Scientist: The starting design is a nanobody against a Rhizobiaceae phosphohydrolase.

Target: MTIALPRLCADSVLTVWNGGSVIDMAQPDAAVVCFHEIANTLSKISRFNGRNDGPALSVAQHCTMGAQAIINERHGTLPARLFLLHDAHEWILGDLITPAAQLFAKRAGSPQLLDAIAQCKAGWDEAIYQAANLPVPALWTNQQRKLVKDMDGRMLVAEAVALFGPGAAGKFPRWNRPKTTGEIKPWKAERAEKEFKKLAYRLIGEDLILEQASLSALARQLR

Nanobody: QVQLVESGGGLVQAGGSLRLSCAASGSISSFRAMGWYRQAPGKQRELVAAILRRRGILYADSVKGRFTISRDNAKNTVYLQMNSLKPGDTAVYYCNLIYVNEDGGINYWGQGTQVTVSS

Co-folded model of the target and the binder:
Amino acid sequence: MTIALPRLCADSVLTVWNGGSVIDMAQPDAAVVCFHEIANTLSKISRFNGRNDGPALSVAQHCTMGAQAIINERHGTLPARLFLLHDAHEWILGDLITPAAQLFAKRAGSPQLLDAIAQCKAGWDEAIYQAANLPVPALWTNQQRKLVKDMDGRMLVAEAVALFGPGAAGKFPRWNRPKTTGEIKPWKAERAEKEFKKLAYRLIGEDLILEQASLSALARQLR
Amino acid sequence: QVQLVESGGGLVQAGGSLRLSCAASGSISSFRAMGWYRQAPGKQRELVAAILRRRGILYADSVKGRFTISRDNAKNTVYLQMNSLKPGDTAVYYCNLIYVNEDGGINYWGQGTQVTVSS
């Protein structure tokens, strides 16, 4: 059953989706969350704004390898589930790098813009974590928050080293290498999508994921 | 490929009842979602009722208490029992079955059946 979530703003903010359907970005809704689409979309969003010279490292690969690293480090499946989906809101909001958001806020003379961005991400995170039958971020323990944030930072450094060379680590605090499965080498989008889905099936559950795919298909055919 | 054939539409007076049927050419037990949509002239298509494997049955608010969705796996048929019909229920009604696996989903649609409710 979908749970009504607060609107992010009064006016609709419509976005076009595959097949010509439309989603209102202003209305977070667990019913429209499809983990197949999250996997597909995140496999095509580049880490570091695509700035490396070689193939792009996808957000899907980042989420997949980091979640597996949490498992490999023996922190349990719940933190791995939380990490797997921490960037899933980019499936609908896209990736807006922090420096760009800061520039927009300064140009507009509105520091409230940064808080508004965070609120929009939080609204869609609530929809995504509810759809996954997981604690929404507001209900995470401090340990869960720290573990997800820490792995995200460690993956960032490992990815930067893999993509830009060992010198990239010098800009960051001393870090512990995450215990990833395999080297961080960019996967093609198709592989990143498959690996994300495979891990999501294992961590979140096939029945739930297929149910959400069906529910989201139903919800969108009204538009 | 699954083919869907709707039947049971027609003209009925307000307060009356109709039962729509959606006969599938193959087993419906593998589908994760089964539903009925309607589209009135000049309006967008809207979900009326659906059966989901895990979540159960969903109804549009406008039809709750008046419409009942059901299925018969032995007959590979999905039904929509429509009671206490109102002129606002006038529309073409479409059956939709959704198959989903790890590779994605497939929507199957019927041709539609007209329901007209006279005042």

How does it sit?

Colleague: Its CDR loops and part of its framework lie along the target's C-terminal helices, with arginines near the target's Asp207 and hydrophobic side chains around its Leu218. All structures and binding effects here, however plausible, are predicted, not measured. Numbering is sequential along each chain. Edited residues are the binder's, and the partners they touch are the target's.

Scientist: The first mutant changes arginine 32 to histidine in CDR1 and leucine 52 to threonine in CDR2. Arg32 salt-bridges Asp207, and Leu52 rests on Glu211, Ser214, Leu215 and Leu218. Does this weaken the predicted interaction?

Colleague: Yes, greatly. No reliable pose emerges. Losing both a charge pair and hydrophobic bulk may be responsible.

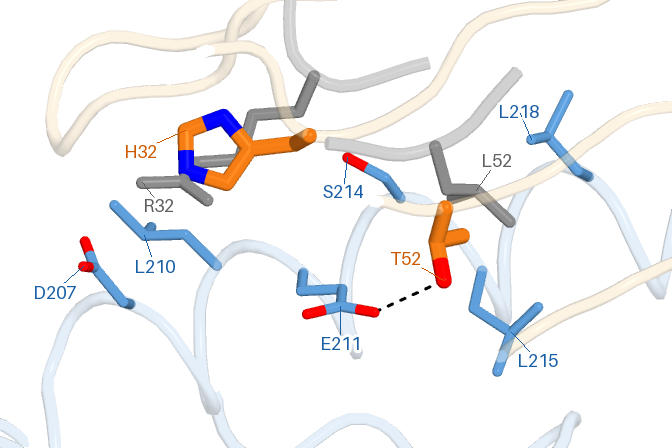
Edits at 32 and 52 near Asp207 and Leu218, with old side chains gray, new ones orange and target residues blue. Each close-up shows one of several predicted models, with close polar atoms joined by dashes; the text goes by what most predictions agree on, which may be fewer bonds.

Scientist: Take alanine 33 to serine, leucine 52 to phenylalanine and, in CDR3, asparagine 107 to arginine. Ala33 touches Leu218, as Leu52 does, and Asn107 hydrogen-bonds to Gln221. Describe the change in predicted affinity.

Colleague: It falls sharply, and the binder's placement is uncertain. The ring might crowd the helix, but any of the edits could be responsible.

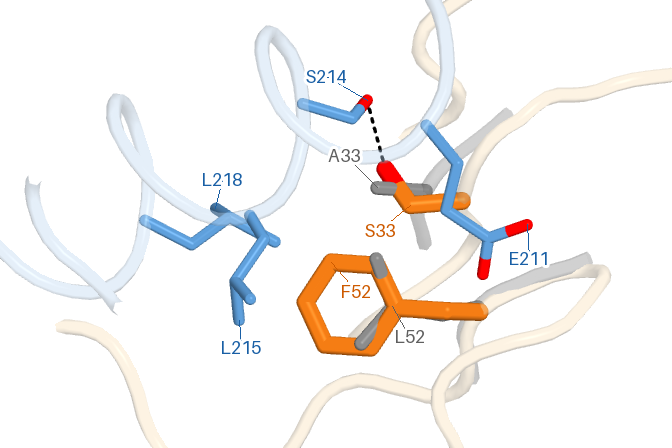
Phe52 and Ser33 near Leu215 and Leu218.

Scientist: Arg54 pairs with Asp207 and contacts Glu211, while Ile98 meets Ala217 and Leu218. What would you anticipate from arginine 54 to methionine with isoleucine 98 to valine?

Colleague: A large predicted decline, without a trustworthy pose. Shortening 98 may cost packing, though I can't separate the edits.

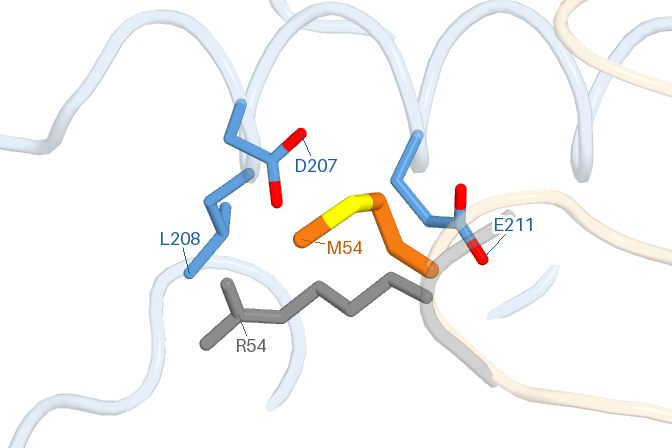
Met54, overlaid on the earlier pose, near Asp207 and Glu211.

Scientist: Glu102 touches Tyr201 and bonds to Lys197 through its backbone; Gly105 has no lasting partner. Would glutamate 102 to phenylalanine with glycine 105 to arginine hold more firmly?

Colleague: Yes, in the model, and this becomes the current lead. Phe102 keeps the backbone bond and lies against Lys194, Lys197, Lys198 and Tyr201, while Arg105 reaches Ala217. The lysines' hydrocarbon stems probably suit a ring.

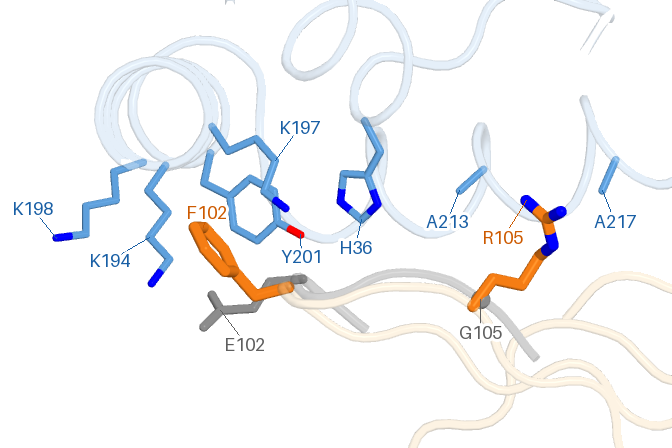
Phe102 and Arg105 with Lys197, Tyr201 and Ala217.

Scientist: In that lead, Ile98 touches Leu218 and Tyr99 has no stable contact. Does isoleucine 98 to leucine with tyrosine 99 to arginine weaken predicted binding?

Colleague: No, it tightens, so both edits carry forward. Leu98 shifts to Ser214, and the binder's framework Tyr37 gains a hydrogen bond to Gln221. Arg99 finds no steady partner, so the benefit may come from better seating.

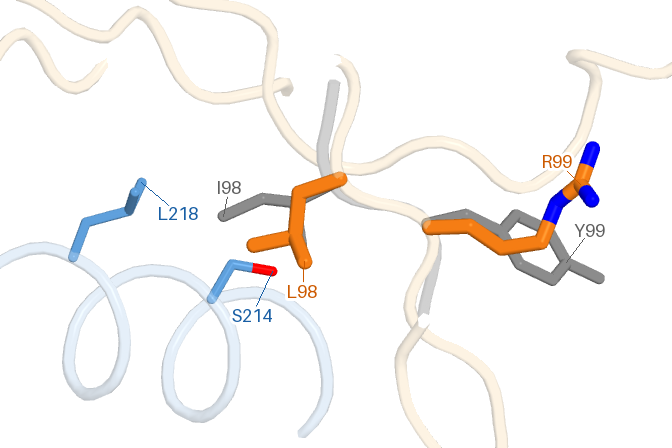
Leu98 and Arg99 with Ser214 and Leu218.

Scientist: Now asparagine 101 to alanine, phenylalanine 102 to leucine and arginine 105 to lysine. Asn101 grazes His36, Tyr201 and Leu210, Phe102 covers the lysine patch, and Arg105 meets Ala217. How does predicted affinity change?

Colleague: It drops steeply. Leu102 retains only Tyr201, and Ala101 and Lys105 make glancing contacts. Uncovering the lysine patch is a likely cost.

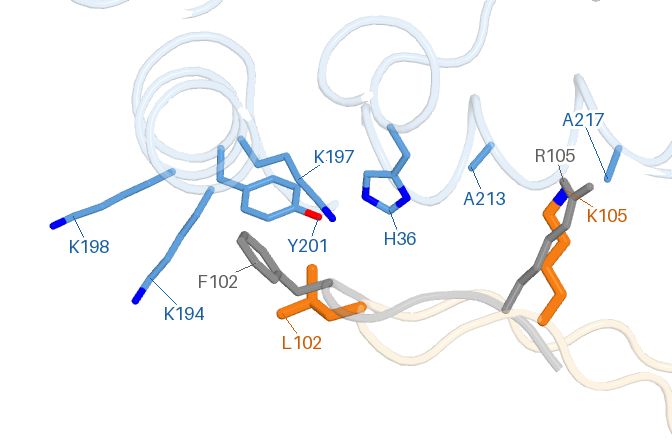
Leu102 and Lys105 near Lys197, Tyr201 and Ala217.

Scientist: Arg53 brushes Glu211, and Ile57 has no consistent contact. What do you expect from arginine 53 to lysine with isoleucine 57 to leucine?

Colleague: Essentially no predicted change, so the lead stays. Lys53 makes a backbone bond to Glu211, and Leu57 remains unengaged. Both are conservative swaps at the margin.

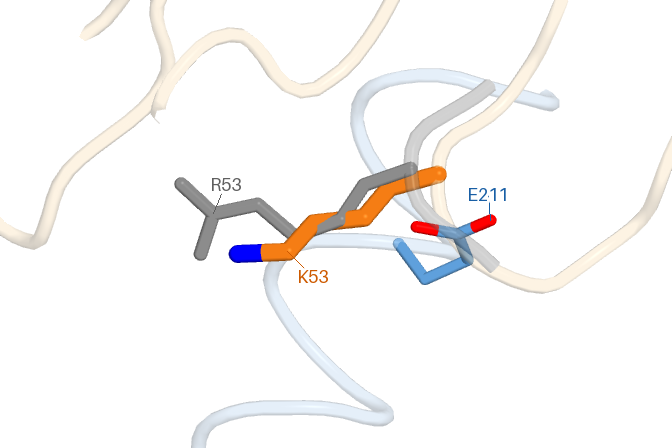
Arginine 53 to lysine beside Glu211.

Scientist: Arg32 now pairs with Asp207 and Glu211, and Leu98 sits on Ser214. Would arginine 32 to glycine with leucine 98 to tryptophan grip more firmly?

Colleague: No, the modelled grip is far weaker. Trp98 reaches Leu218, but Gly32 only skims Glu211 and Ser214. The lost salt bridges probably matter, and tryptophan may be too bulky.

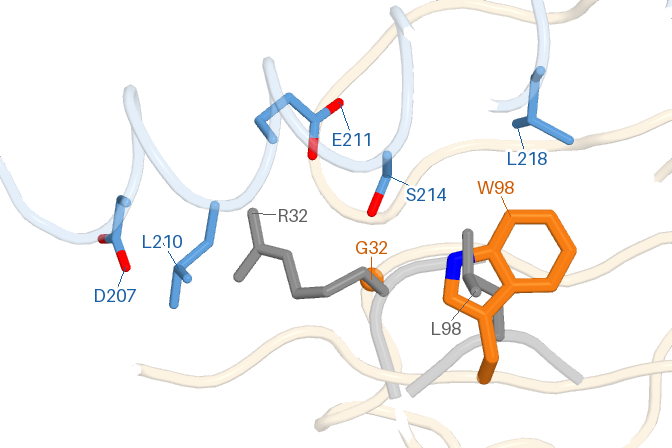
Gly32 and Trp98 with Asp207, Glu211 and Leu218.

Scientist: Consider arginine 53 to lysine, arginine 54 to serine and glycine 56 to leucine. Arg53 grazes Glu211, Arg54 engages Asp207 and Glu211, and Gly56 has no regular partner. Is the predicted interaction weakened?

Colleague: No, it strengthens, giving a new lead. Lys53 still grazes Glu211, Ser54 hydrogen-bonds to it, and Leu56 settles against Met1 and Leu215. That packing may help, and the salt bridge from 54 appears dispensable.

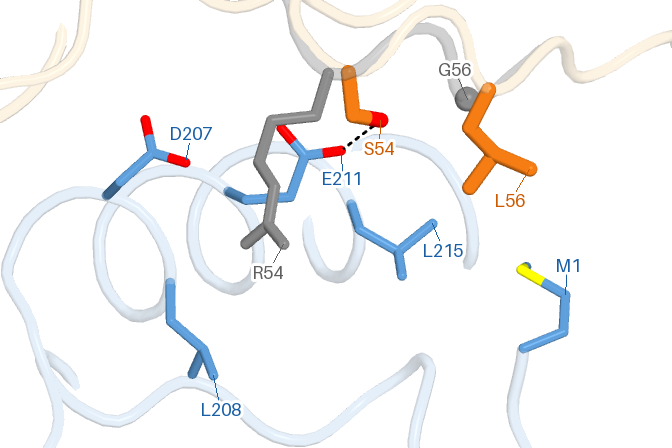
Ser54 and Leu56 with Glu211, Met1 and Leu215.

Scientist: Tyr59 scarcely reaches Leu222, and Leu98 rests on Ser214. What happens to predicted affinity with tyrosine 59 to asparagine and leucine 98 to valine?

Colleague: It falls a long way. Asn59 remains peripheral, Val98 loses steady contact, and the binder's Arg32 and Leu52 shed contacts too. Both Val98 mutants fare badly, suggesting valine is too short.

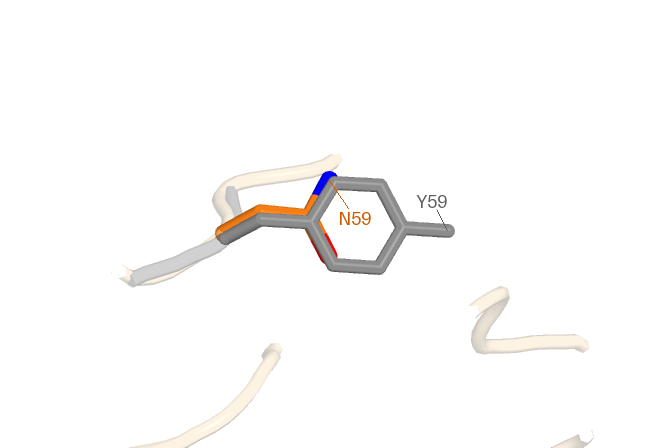
Tyrosine 59 to asparagine, with no target residue close enough to draw.

Scientist: Next come leucine 56 to threonine, leucine 98 to methionine and valine 100 to isoleucine. Leu56 touches Met1 and Leu215, Leu98 touches Ser214, and Val100 touches Leu210. Your expectation?

Colleague: Predicted binding is about level, and the lead stands. Thr56 loses its packing, Met98 keeps Ser214, and Ile100 adds Ala213 and Ser214. Gains and losses may cancel.

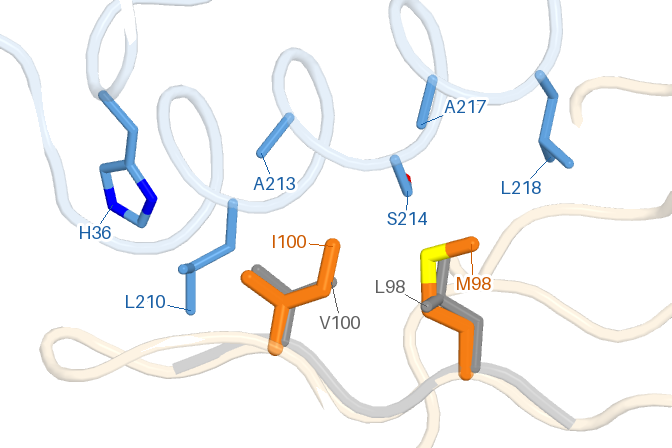
Ile100 and Met98 with Leu210, Ala213 and Ser214.

Scientist: With Leu56 on Met1 and Leu215, and Asn101 skimming His36, Tyr201 and Leu210, would leucine 56 to isoleucine plus asparagine 101 to threonine hold more firmly?

Colleague: No, about as firmly in the model, so neither is kept. Ile56 retains Leu215, and Thr101 skims the same residues. Both sites seem tolerant of modest changes.

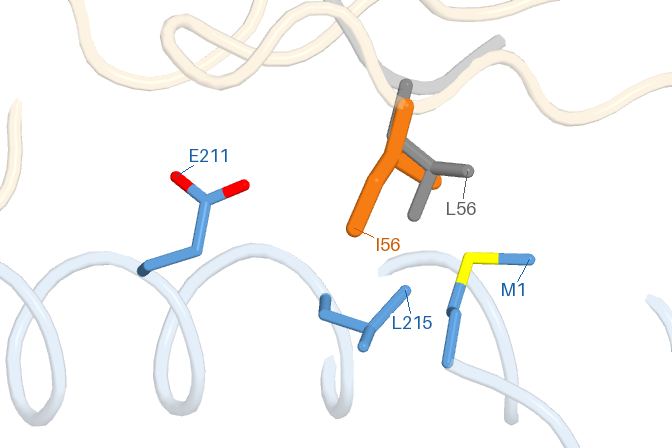
Ile56 near Met1 and Leu215.

Scientist: Take arginine 32 to tyrosine, serine 54 to arginine and asparagine 101 to tyrosine. Arg32 pairs with both acids, Ser54 bonds to Glu211, and Asn101 makes only light contact. Does predicted binding weaken?

Colleague: Yes, it does. Tyr32 hydrogen-bonds to Asp207 but cannot form salt bridges, and Tyr101 stays marginal. Arg54 pairs with Glu211, apparently without making up the loss.

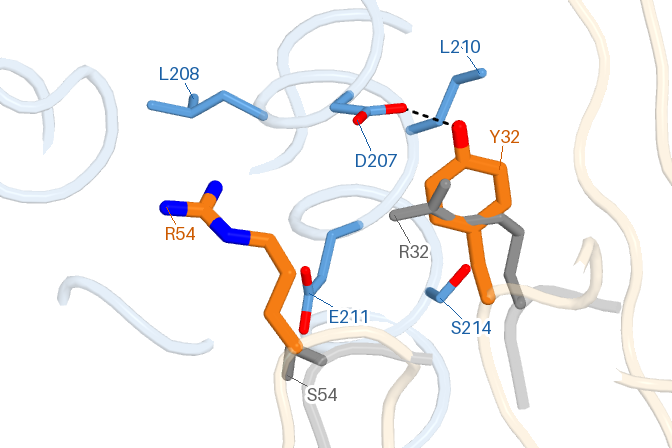
Tyr32 and Arg54 with Asp207 and Glu211.

Scientist: Ala33 grazes Leu218, Leu98 meets Ser214, and Val100 meets Leu210. Describe predicted affinity after alanine 33 to leucine, leucine 98 to arginine and valine 100 to phenylalanine.

Colleague: It falls heavily, with no dependable pose. Three larger side chains, one charged, may overcrowd this largely nonpolar helix face.

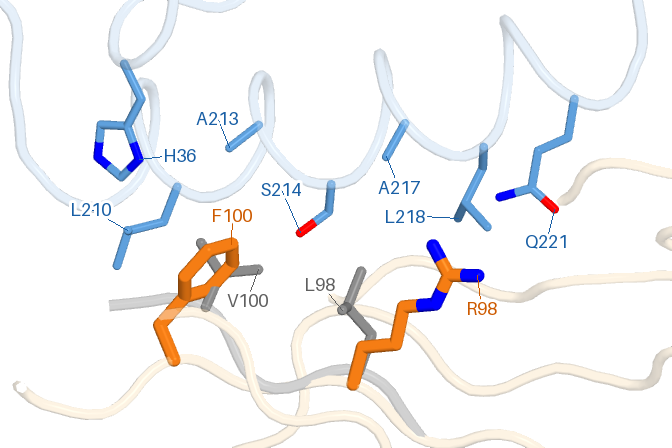
Phe100 and Arg98, overlaid on the earlier pose, near Leu210, Ser214 and Leu218.

Scientist: Leu52 spans Glu211, Ser214, Leu215 and Leu218, and Lys53 brushes Glu211. What would you anticipate from leucine 52 to isoleucine with lysine 53 to arginine?

Colleague: A major predicted decline. Ile52 keeps only the two leucines, Arg53 remains marginal, and the binder's Arg32 loses its Glu211 salt bridge. Since earlier leads accommodate Arg53, I suspect isoleucine's branching near the backbone.

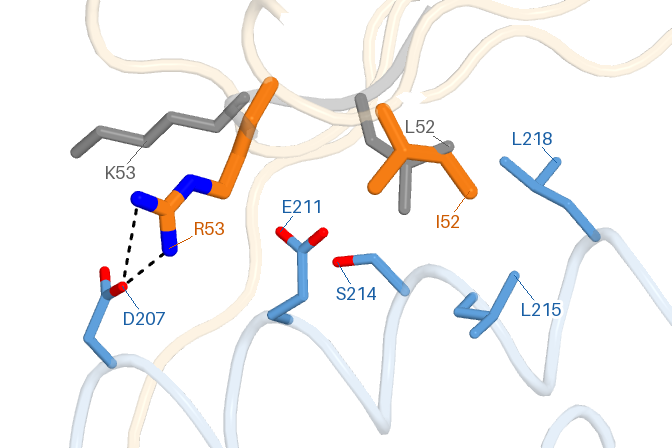
Ile52 and Arg53 with Glu211, Leu215 and Leu218.

Scientist: Arg32 bridges both acids, and Phe102 covers the lysines and Tyr201. Would arginine 32 to tyrosine with phenylalanine 102 to glutamine hold more firmly?

Colleague: No, the prediction is a looser hold. Tyr32 again trades salt bridges for a hydrogen bond and packing. Gln102 keeps Tyr201 and the backbone bond and gains a bond to Glu206, but stops covering the lysines. Either loss could contribute.

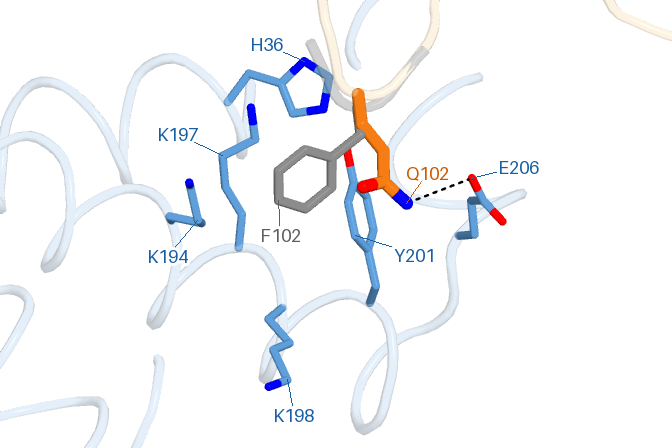
Gln102 with Lys197, Tyr201 and Glu206.

Scientist: Which design is best overall?

Colleague: The current lead, carrying Lys53, Ser54, Leu56, Leu98, Arg99, Phe102 and Arg105. It has a confidently modelled interface and is predicted to bind far better than the start.

Its sequence: QVQLVESGGGLVQAGGSLRLSCAASGSISSFRAMGWYRQAPGKQRELVAAILKSRLILYADSVKGRFTISRDNAKNTVYLQMNSLKPGDTAVYYCNLLRVNFDGRINYWGQGTQVTVSS

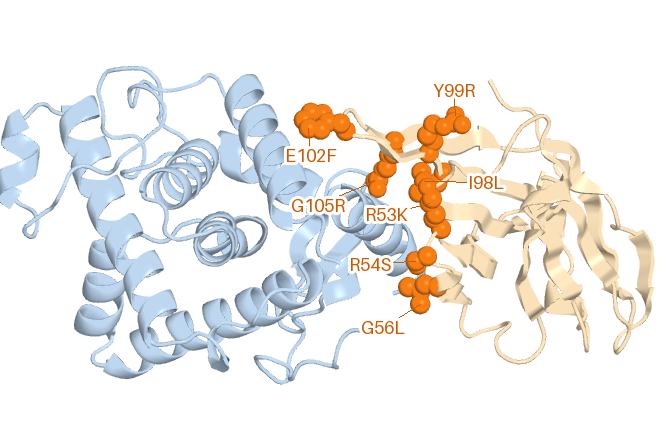
The final complex, with the target pale blue, the binder pale orange and side chains changed from the start as orange spheres.

Scientist: What does this target want from a binder?

Colleague: The predictions favor arginine at binder position 32 against the target's Asp207 and Glu211, leucine at 52 along the helix, and phenylalanine at 102 over the lysine stems and Tyr201. They favor leucine or methionine at 98, valine or isoleucine at 100, and a small polar residue such as serine at 54. The binder's Leu47, Leu56 and Leu58 cover the target's Leu215, Leu218 and Leu222, while its Tyr37 bonds to Gln221.

They disfavor removing the charge at 32, replacing Leu52, losing the ring at 102, and putting short, very bulky or charged residues at 98. Because every mutant combines edits, these preferences remain inferences.